# A nanobody against a strand edge and its neighbouring helices

An exposed strand offers backbone hydrogen bonds only to a partner that lines up with it, while the helices beside it present greasy side chains mixed with charged ones. That was the chemical problem at this site on the phosphatase-like domain-containing beta-lactamase hydrolase-like protein from Microcoleaceae. Every structure and binding outcome described here was computed, not measured.

Target sequence: MICVMTGPIFGRKQMFAVINDSLAIGSITDLTEINNIHKQGYQSLIDLCPTAEGNQLNAVDIEVQGLKYASVPVSPMNLNQGTLQTFCDTIDAAQKPIYVRCASGVRAAVMSLLMLADQEKWTEKQYLERRDALGIQHKPNCPIEAFAHQHFANRQN

Starting nanobody: QVQLVESGGGLVQAGGSLRLSCAASGFKYPVWRMEWYRQAPGKEREGVASISGDGHGTRYADSVKGRFTISRDNAKNTVYLQMNSLKPEDTAVYYCNVQTKTKFGILLLYWGQGTQVTVSA

The predicted pose of the binder on its target:
Amino acid sequence: MICVMTGPIFGRKQMFAVINDSLAIGSITDLTEINNIHKQGYQSLIDLCPTAEGNQLNAVDIEVQGLKYASVPVSPMNLNQGTLQTFCDTIDAAQKPIYVRCASGVRAAVMSLLMLADQEKWTEKQYLERRDALGIQHKPNCPIEAFAHQHFANRQN
Amino acid sequence: QVQLVESGGGLVQAGGSLRLSCAASGFKYPVWRMEWYRQAPGKEREGVASISGDGHGTRYADSVKGRFTISRDNAKNTVYLQMNSLKPEDTAVYYCNVQTKTKFGILLLYWGQGTQVTVSA
């Protein structure tokens, strides 16, 4: 089950949120819009969509615009601590500022906020407050939020 | 639910004026900045005008300075673009962009669907 974020952008269900000076997240996939993101100073695009999902961006299309492209597939089938570590390593290595995208923006939000939670030592309550501030609505049994909850539970060991 | 409703576009002869409005509602957080962008067919989207949430910080693209004025209604979360001395090169779809800022410093960006402005010679 994929968590779906319904955005305020009419007709396209788009999200774009600037998390900090180095990082933005969202669901923008149109090449004209991505070129606009590059013109705003973004240097890298990290794509969380798996190939099988059918909406993964083409690396060549992105790189001809001047952005560096990286793929870090995130799905319910590969959602584990190793995937989060790969995401964090990819963020660390990428030229900043970075735009992280997935289909609805939810995976991008959760992965980015979990990374920041580890770096800045947030409690789960602090993580949830920041997630909720993004306006993310989730159905019960959302796999990526279940992963996030377990991530905080594991830190107490 | 967040909504952006743009209005005021249309067909006008060169030298004429139009006033665009963007009524924004449903935001959970204070408006940080409101902007107008435009995109002509086959061209990249470009920034036109920007106004800060408190109304004091305005910026304009060089191509529109002196002809366009951005303003806002503090009570209604509505941004306006007064376009005077219109030229055929101003023909484009005009988009409203609203940015809100959470208490954690995260900016949430919202875009309208656009309103067409056509300036005939």

Positions are numbered sequentially along each chain, not by an antibody scheme. In the starting model, the binder's CDR3 loop paired with the target strand at F16 and V18 and reached across to helical residues E129, R130, A133 and L134. Binder framework residues E44 and R45 formed salt bridges with target K39 and E33, respectively. Each trial was compared with the parent sequence, meaning the best design up to that point.

## CDR3 between strand and helix

Trial 1 changed L to T at position 107, and the predicted effect on binding was neutral. Binder L107 had made a backbone hydrogen bond with target V18 and packed against it. Threonine kept the bond but lost the packing, and the pose shifted. The backbone pairing therefore seemed to matter more than the side-chain contact. The parent sequence kept leucine.

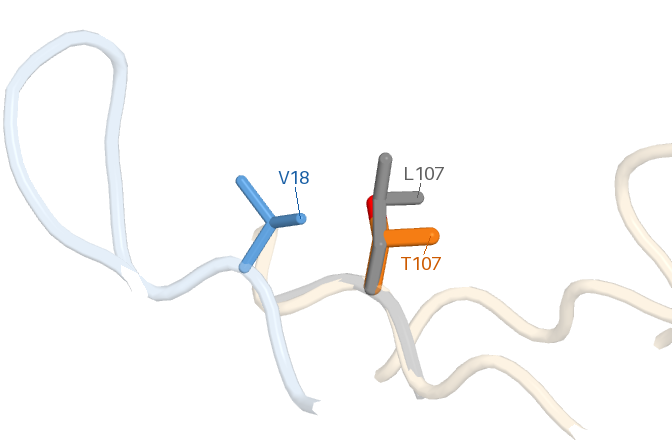
L to T at position 107 beside target V18, with the old side chain gray, the new one orange and target residues blue. These views use one predicted model apiece and draw its polar contacts as dashes; the text goes by what most predictions agree on, which may be fewer bonds.

In trial 2, F to G at position 104 severely compromised predicted affinity. The binder's ring had rested on target E129, R130 and A133, and without it no reliable pose emerged. Charged residues have hydrocarbon stems, which together with alanine probably made a platform for the ring.

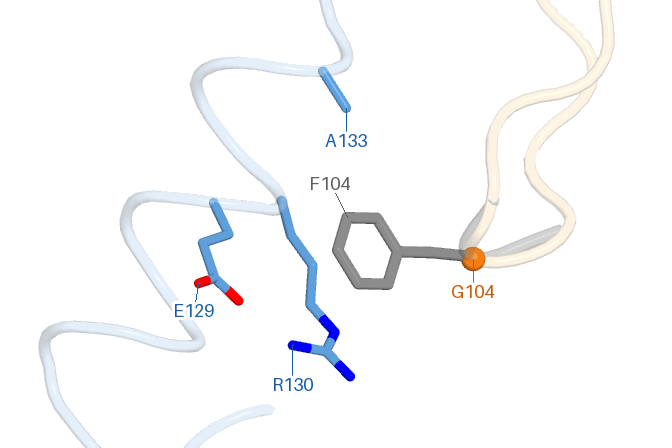
F to G at position 104, overlaid on the parent pose near target E129, R130 and A133.

Trial 3, I to V at position 106, came back with predicted affinity sharply down. Binder I106 had packed against target I19 and L134, whereas the valine variant could not be placed with confidence. Valine is only one carbon smaller, which suggested that this hydrophobic contact depended on reach.

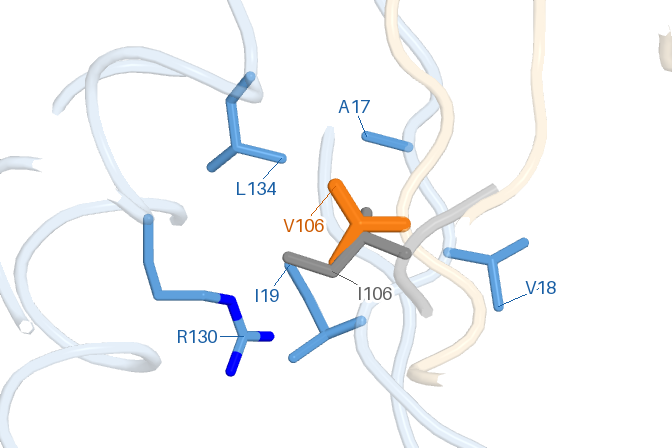
I to V at position 106 among target A17, V18, I19, R130 and L134.

Trial 4 tried F to D at position 104, and modelled binding dropped steeply. The packing on target E129, R130 and A133 gave way to an uncertain pose. Aspartate might in principle pair with R130, but it offers little nonpolar surface and would also bring negative charge near E129.

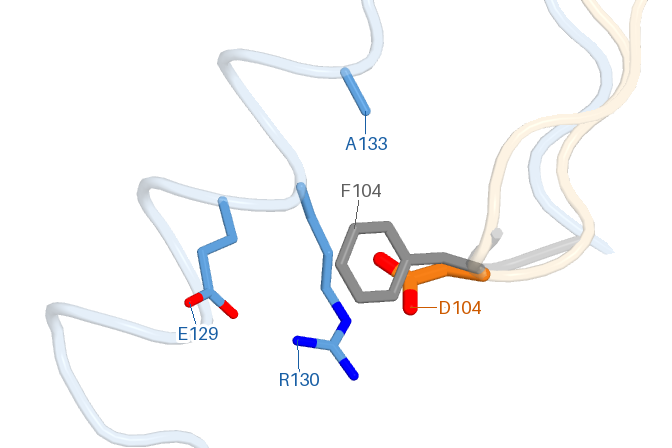
F to D at position 104, overlaid on the parent pose near target E129, R130 and A133.

## The helix surface around A133

The predicted effect of trial 5, Y to F at position 29, was strongly negative. This CDR1 tyrosine had packed on target A133, and the variant had no dependable pose. Only a hydroxyl was removed, and since the tyrosine showed no hydrogen bond to the target, the contacts did not explain the loss.

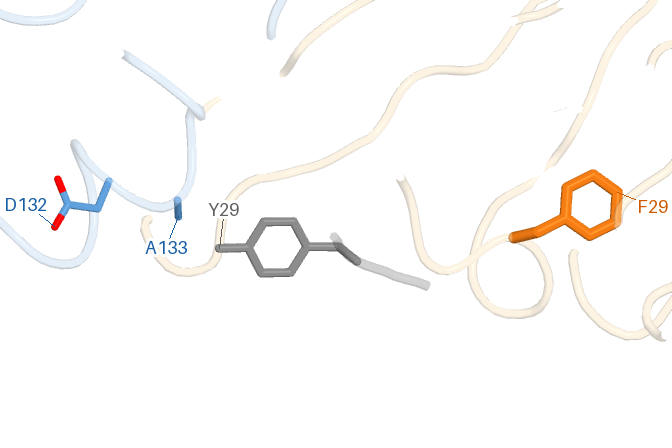
Y to F at position 29, overlaid on the parent pose near target D132 and A133.

In trial 6, F to W at position 104 spared predicted affinity. Tryptophan lay on target E129, R130 and A133, just as phenylalanine had. The platform apparently accepted a larger aromatic group without rewarding it, and the parent sequence retained F104.

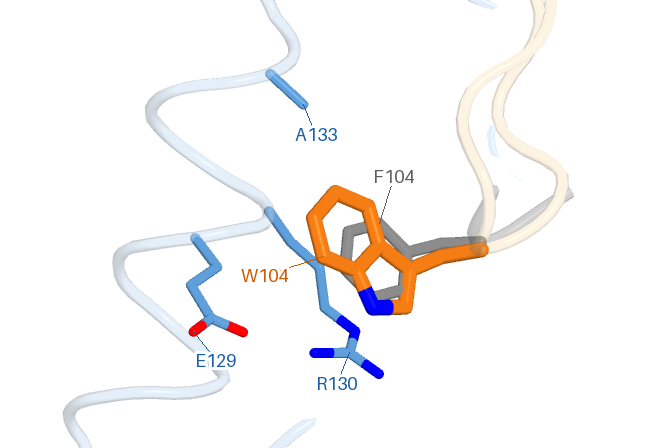
F to W at position 104 against target E129, R130 and A133.

Trial 7, F to H at position 104, left predicted affinity far lower. No convincing pose replaced the packing on target E129, R130 and A133. Histidine is aromatic, but smaller and more polar than phenylalanine. Taken together, the substitutions here pointed to a need for a broad, largely nonpolar ring.

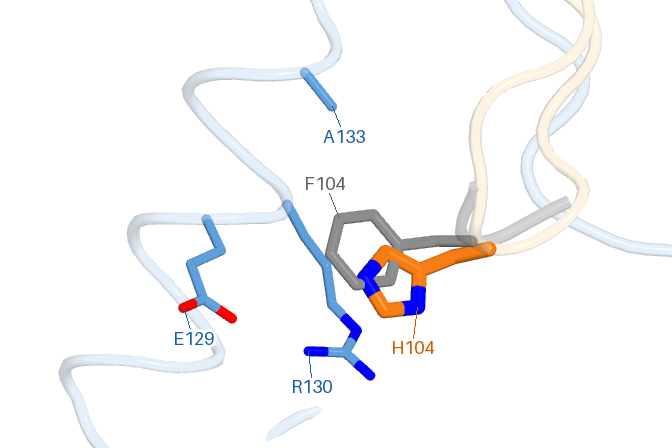
F to H at position 104, overlaid on the parent pose near target E129, R130 and A133.

## Along the paired strands

Trial 8 tried L to V at position 108, and modelled binding fell. Binder L108 had packed on target L134, while the valine variant lacked a trustworthy pose. Valine suits strands, but it may have been too short to reach L134. The parent sequence was still the starting nanobody.

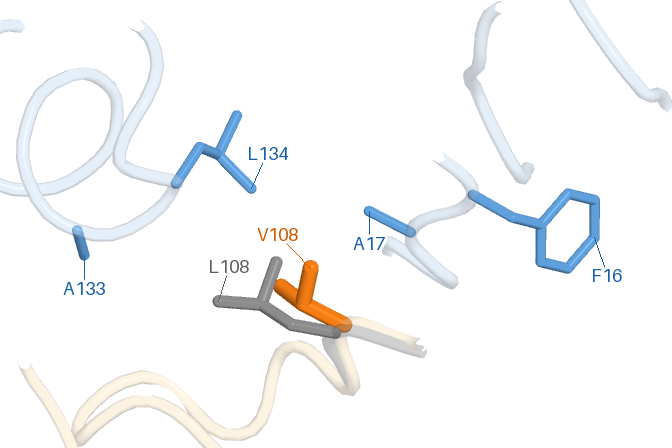
L to V at position 108 near target F16, A17, A133 and L134.

In trial 9, the effect of L to Y at position 109 on predicted binding was positive. Binder L109 had made a backbone hydrogen bond with target F16 and packed against it. Tyrosine preserved both interactions and also touched target V18, plausibly because its ring covered more of the strand's hydrophobic face. The pose shifted and binder Y110 gained packing on target R12, which may have contributed. This variant became the parent sequence.

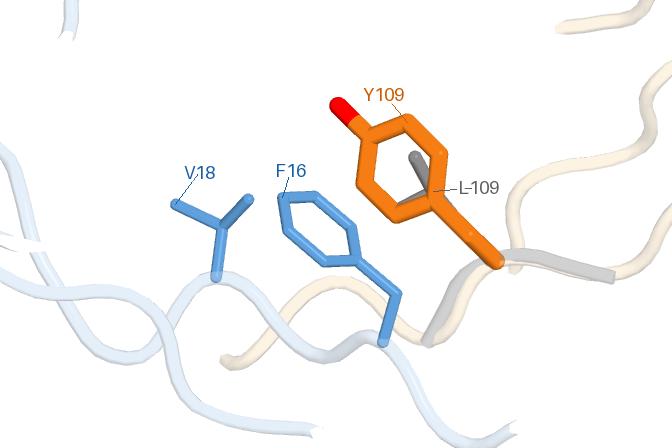
L to Y at position 109 beside target F16 and V18.

## CDR2 at the periphery

In trial 10, S to D at position 52 compromised predicted affinity. Neither side chain made a steady contact with the target, so the contacts offered no explanation. The added charge might have disturbed the nanobody's own loops. Serine stayed.

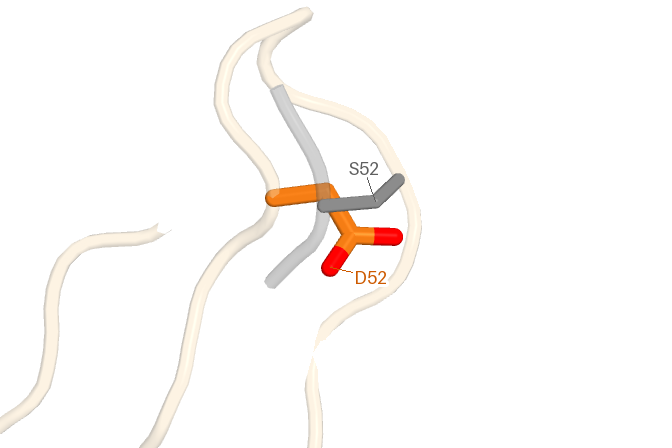
S to D at position 52, with no target residue close enough to be drawn.

## The middle of CDR3 and its CDR1 neighbour

Trial 11, L to W at position 107, sent predicted affinity sharply down. In the new parent sequence, binder L107 contributed just its backbone hydrogen bond with target V18. With tryptophan, no reliable pose was found. Since the smaller threonine had been tolerated earlier, the bulky ring may have obstructed strand pairing.

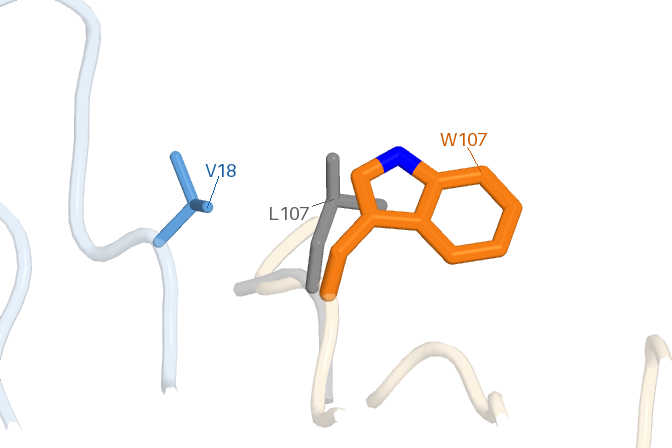
L to W at position 107 beside target V18.

Trial 12 tried I to R at position 106, and modelled binding fell heavily. Isoleucine had packed on target I19 and L134, but the arginine variant could not be positioned with any certainty. Arginine had the length that valine lacked, yet burying its charge among hydrophobic residues would probably be costly.

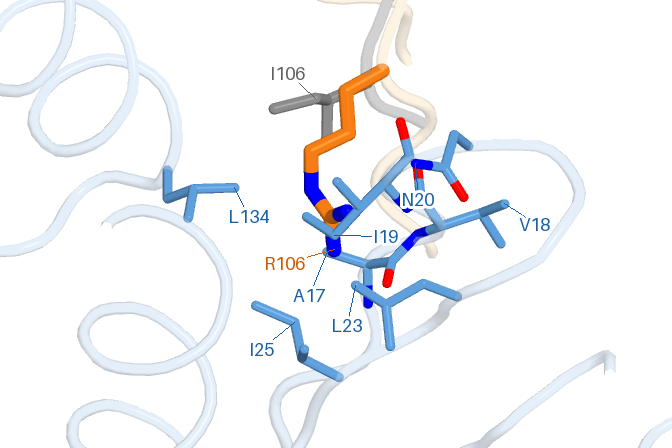
I to R at position 106, overlaid on the parent pose near target residues including V18, I19, L23, I25 and L134.

The predicted effect of trial 13, G to W at position 105, was strongly negative. Binder G105 had only grazed target V18, and the variant yielded no credible pose. Glycine can adopt backbone angles that other residues resist, so its role may have been to shape the loop between positions 104 and 106.

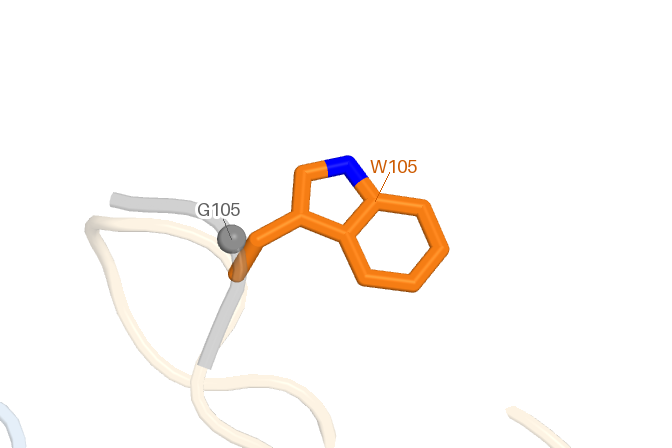
G to W at position 105, with no target residue close enough to be drawn.

In trial 14, Y to Q at position 29 weakened predicted affinity. Glutamine exchanged tyrosine's packing on target A133 for a hydrogen bond to that residue's backbone. The new bond apparently did not compensate, perhaps because water competes well for exposed polar groups. Tyrosine remained in the parent sequence.

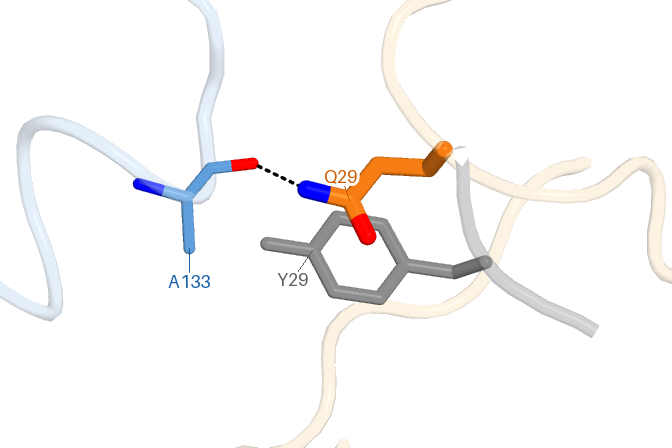
Y to Q at position 29 beside target A133.

Trial 15, G to Y at position 105, brought predicted affinity far down. Glycine's faint contact with target V18 again gave way to an unresolved pose. Both aromatic substitutions were consistent with a need for glycine's flexibility or simply a lack of room, and these trials could not separate the two.

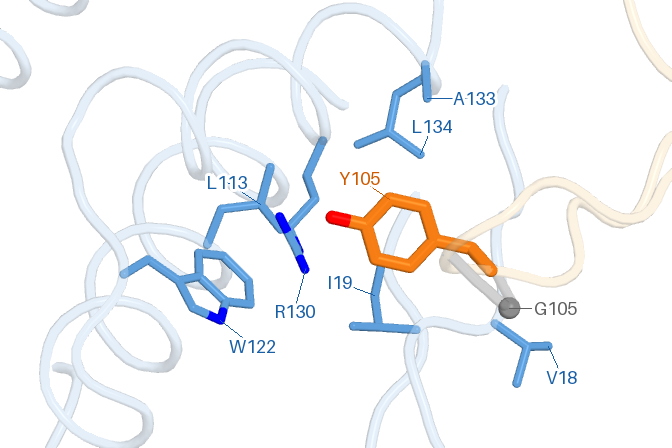
G to Y at position 105, overlaid on the parent pose near target residues including V18, I19, R130 and L134.

Trial 16 tried I to F at position 106, and modelled binding rose greatly. Phenylalanine kept the packing on target I19 and L134 and extended it to R130, although binder Y110 lost its contact with target R12. Unlike valine or arginine, the ring was both large and nonpolar, and it probably filled the space between strand and helix more completely. This variant, which also carried Y109, became the parent sequence.

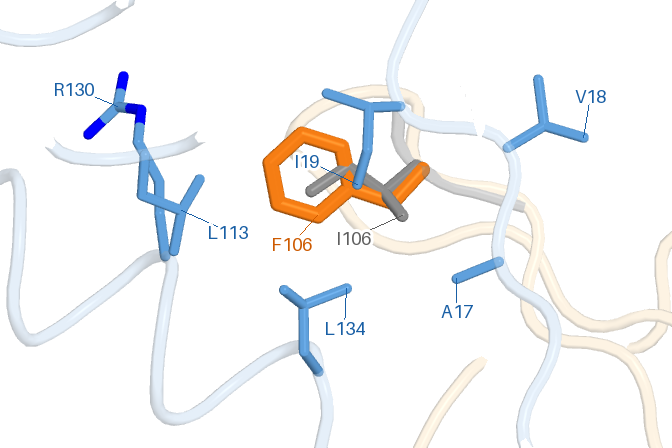
I to F at position 106 among target A17, V18, I19, L113, R130 and L134.

Trial 17 repeated Y to F at position 29 in this new background, and the effect on predicted binding was negative. Tyrosine had packed on target A133, whereas phenylalanine held no steady contact. The pose shifted, and binder L108 gained packing on target A17, while binder E44 lost a hydrogen bond to target N35 and binder W111 lost its packing on target F16. The hydroxyl may have helped orient the ring, though how remained unclear. The edit was not kept.

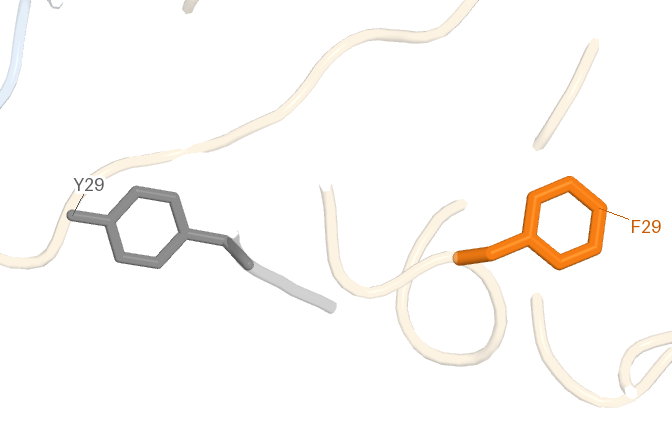
Y to F at position 29, with the parent binder overlaid on the new pose and no target residue close enough to be drawn.

## What this target wants from a binder

The best design combined L to Y at position 109 with I to F at position 106. It was predicted to bind far better than the starting nanobody, with moderate confidence in the modelled interface.

Final sequence: QVQLVESGGGLVQAGGSLRLSCAASGFKYPVWRMEWYRQAPGKEREGVASISGDGHGTRYADSVKGRFTISRDNAKNTVYLQMNSLKPEDTAVYYCNVQTKTKFGFLLYYWGQGTQVTVSA

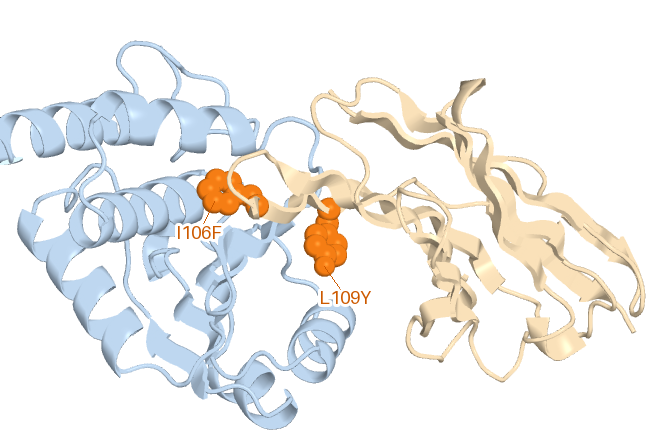
The final complex, with the target pale blue, the binder pale orange and the side chains changed from the start shown as orange spheres.

The predictions favored a CDR3 that paired with the target strand and laid large nonpolar side chains across the nearby surface. Binder positions 107 and 109 supplied the backbone bonds to target V18 and F16, with leucine or threonine acceptable at 107 and tyrosine preferred at 109. Phenylalanine suited position 106, against target I19, R130 and L134, and phenylalanine or tryptophan suited 104, on target E129, R130 and A133. The models also favored keeping binder G105, S52, L108 against target L134, and Y29 against target A133. Binder E44, R45, T102 and W111 made further contacts but were never varied.

The predictions argued against shortening 106 or 108, placing charge at 52, 104 or 106, using glycine or histidine at 104, adding bulky rings at 105 or 107, and replacing Y29 with phenylalanine or glutamine.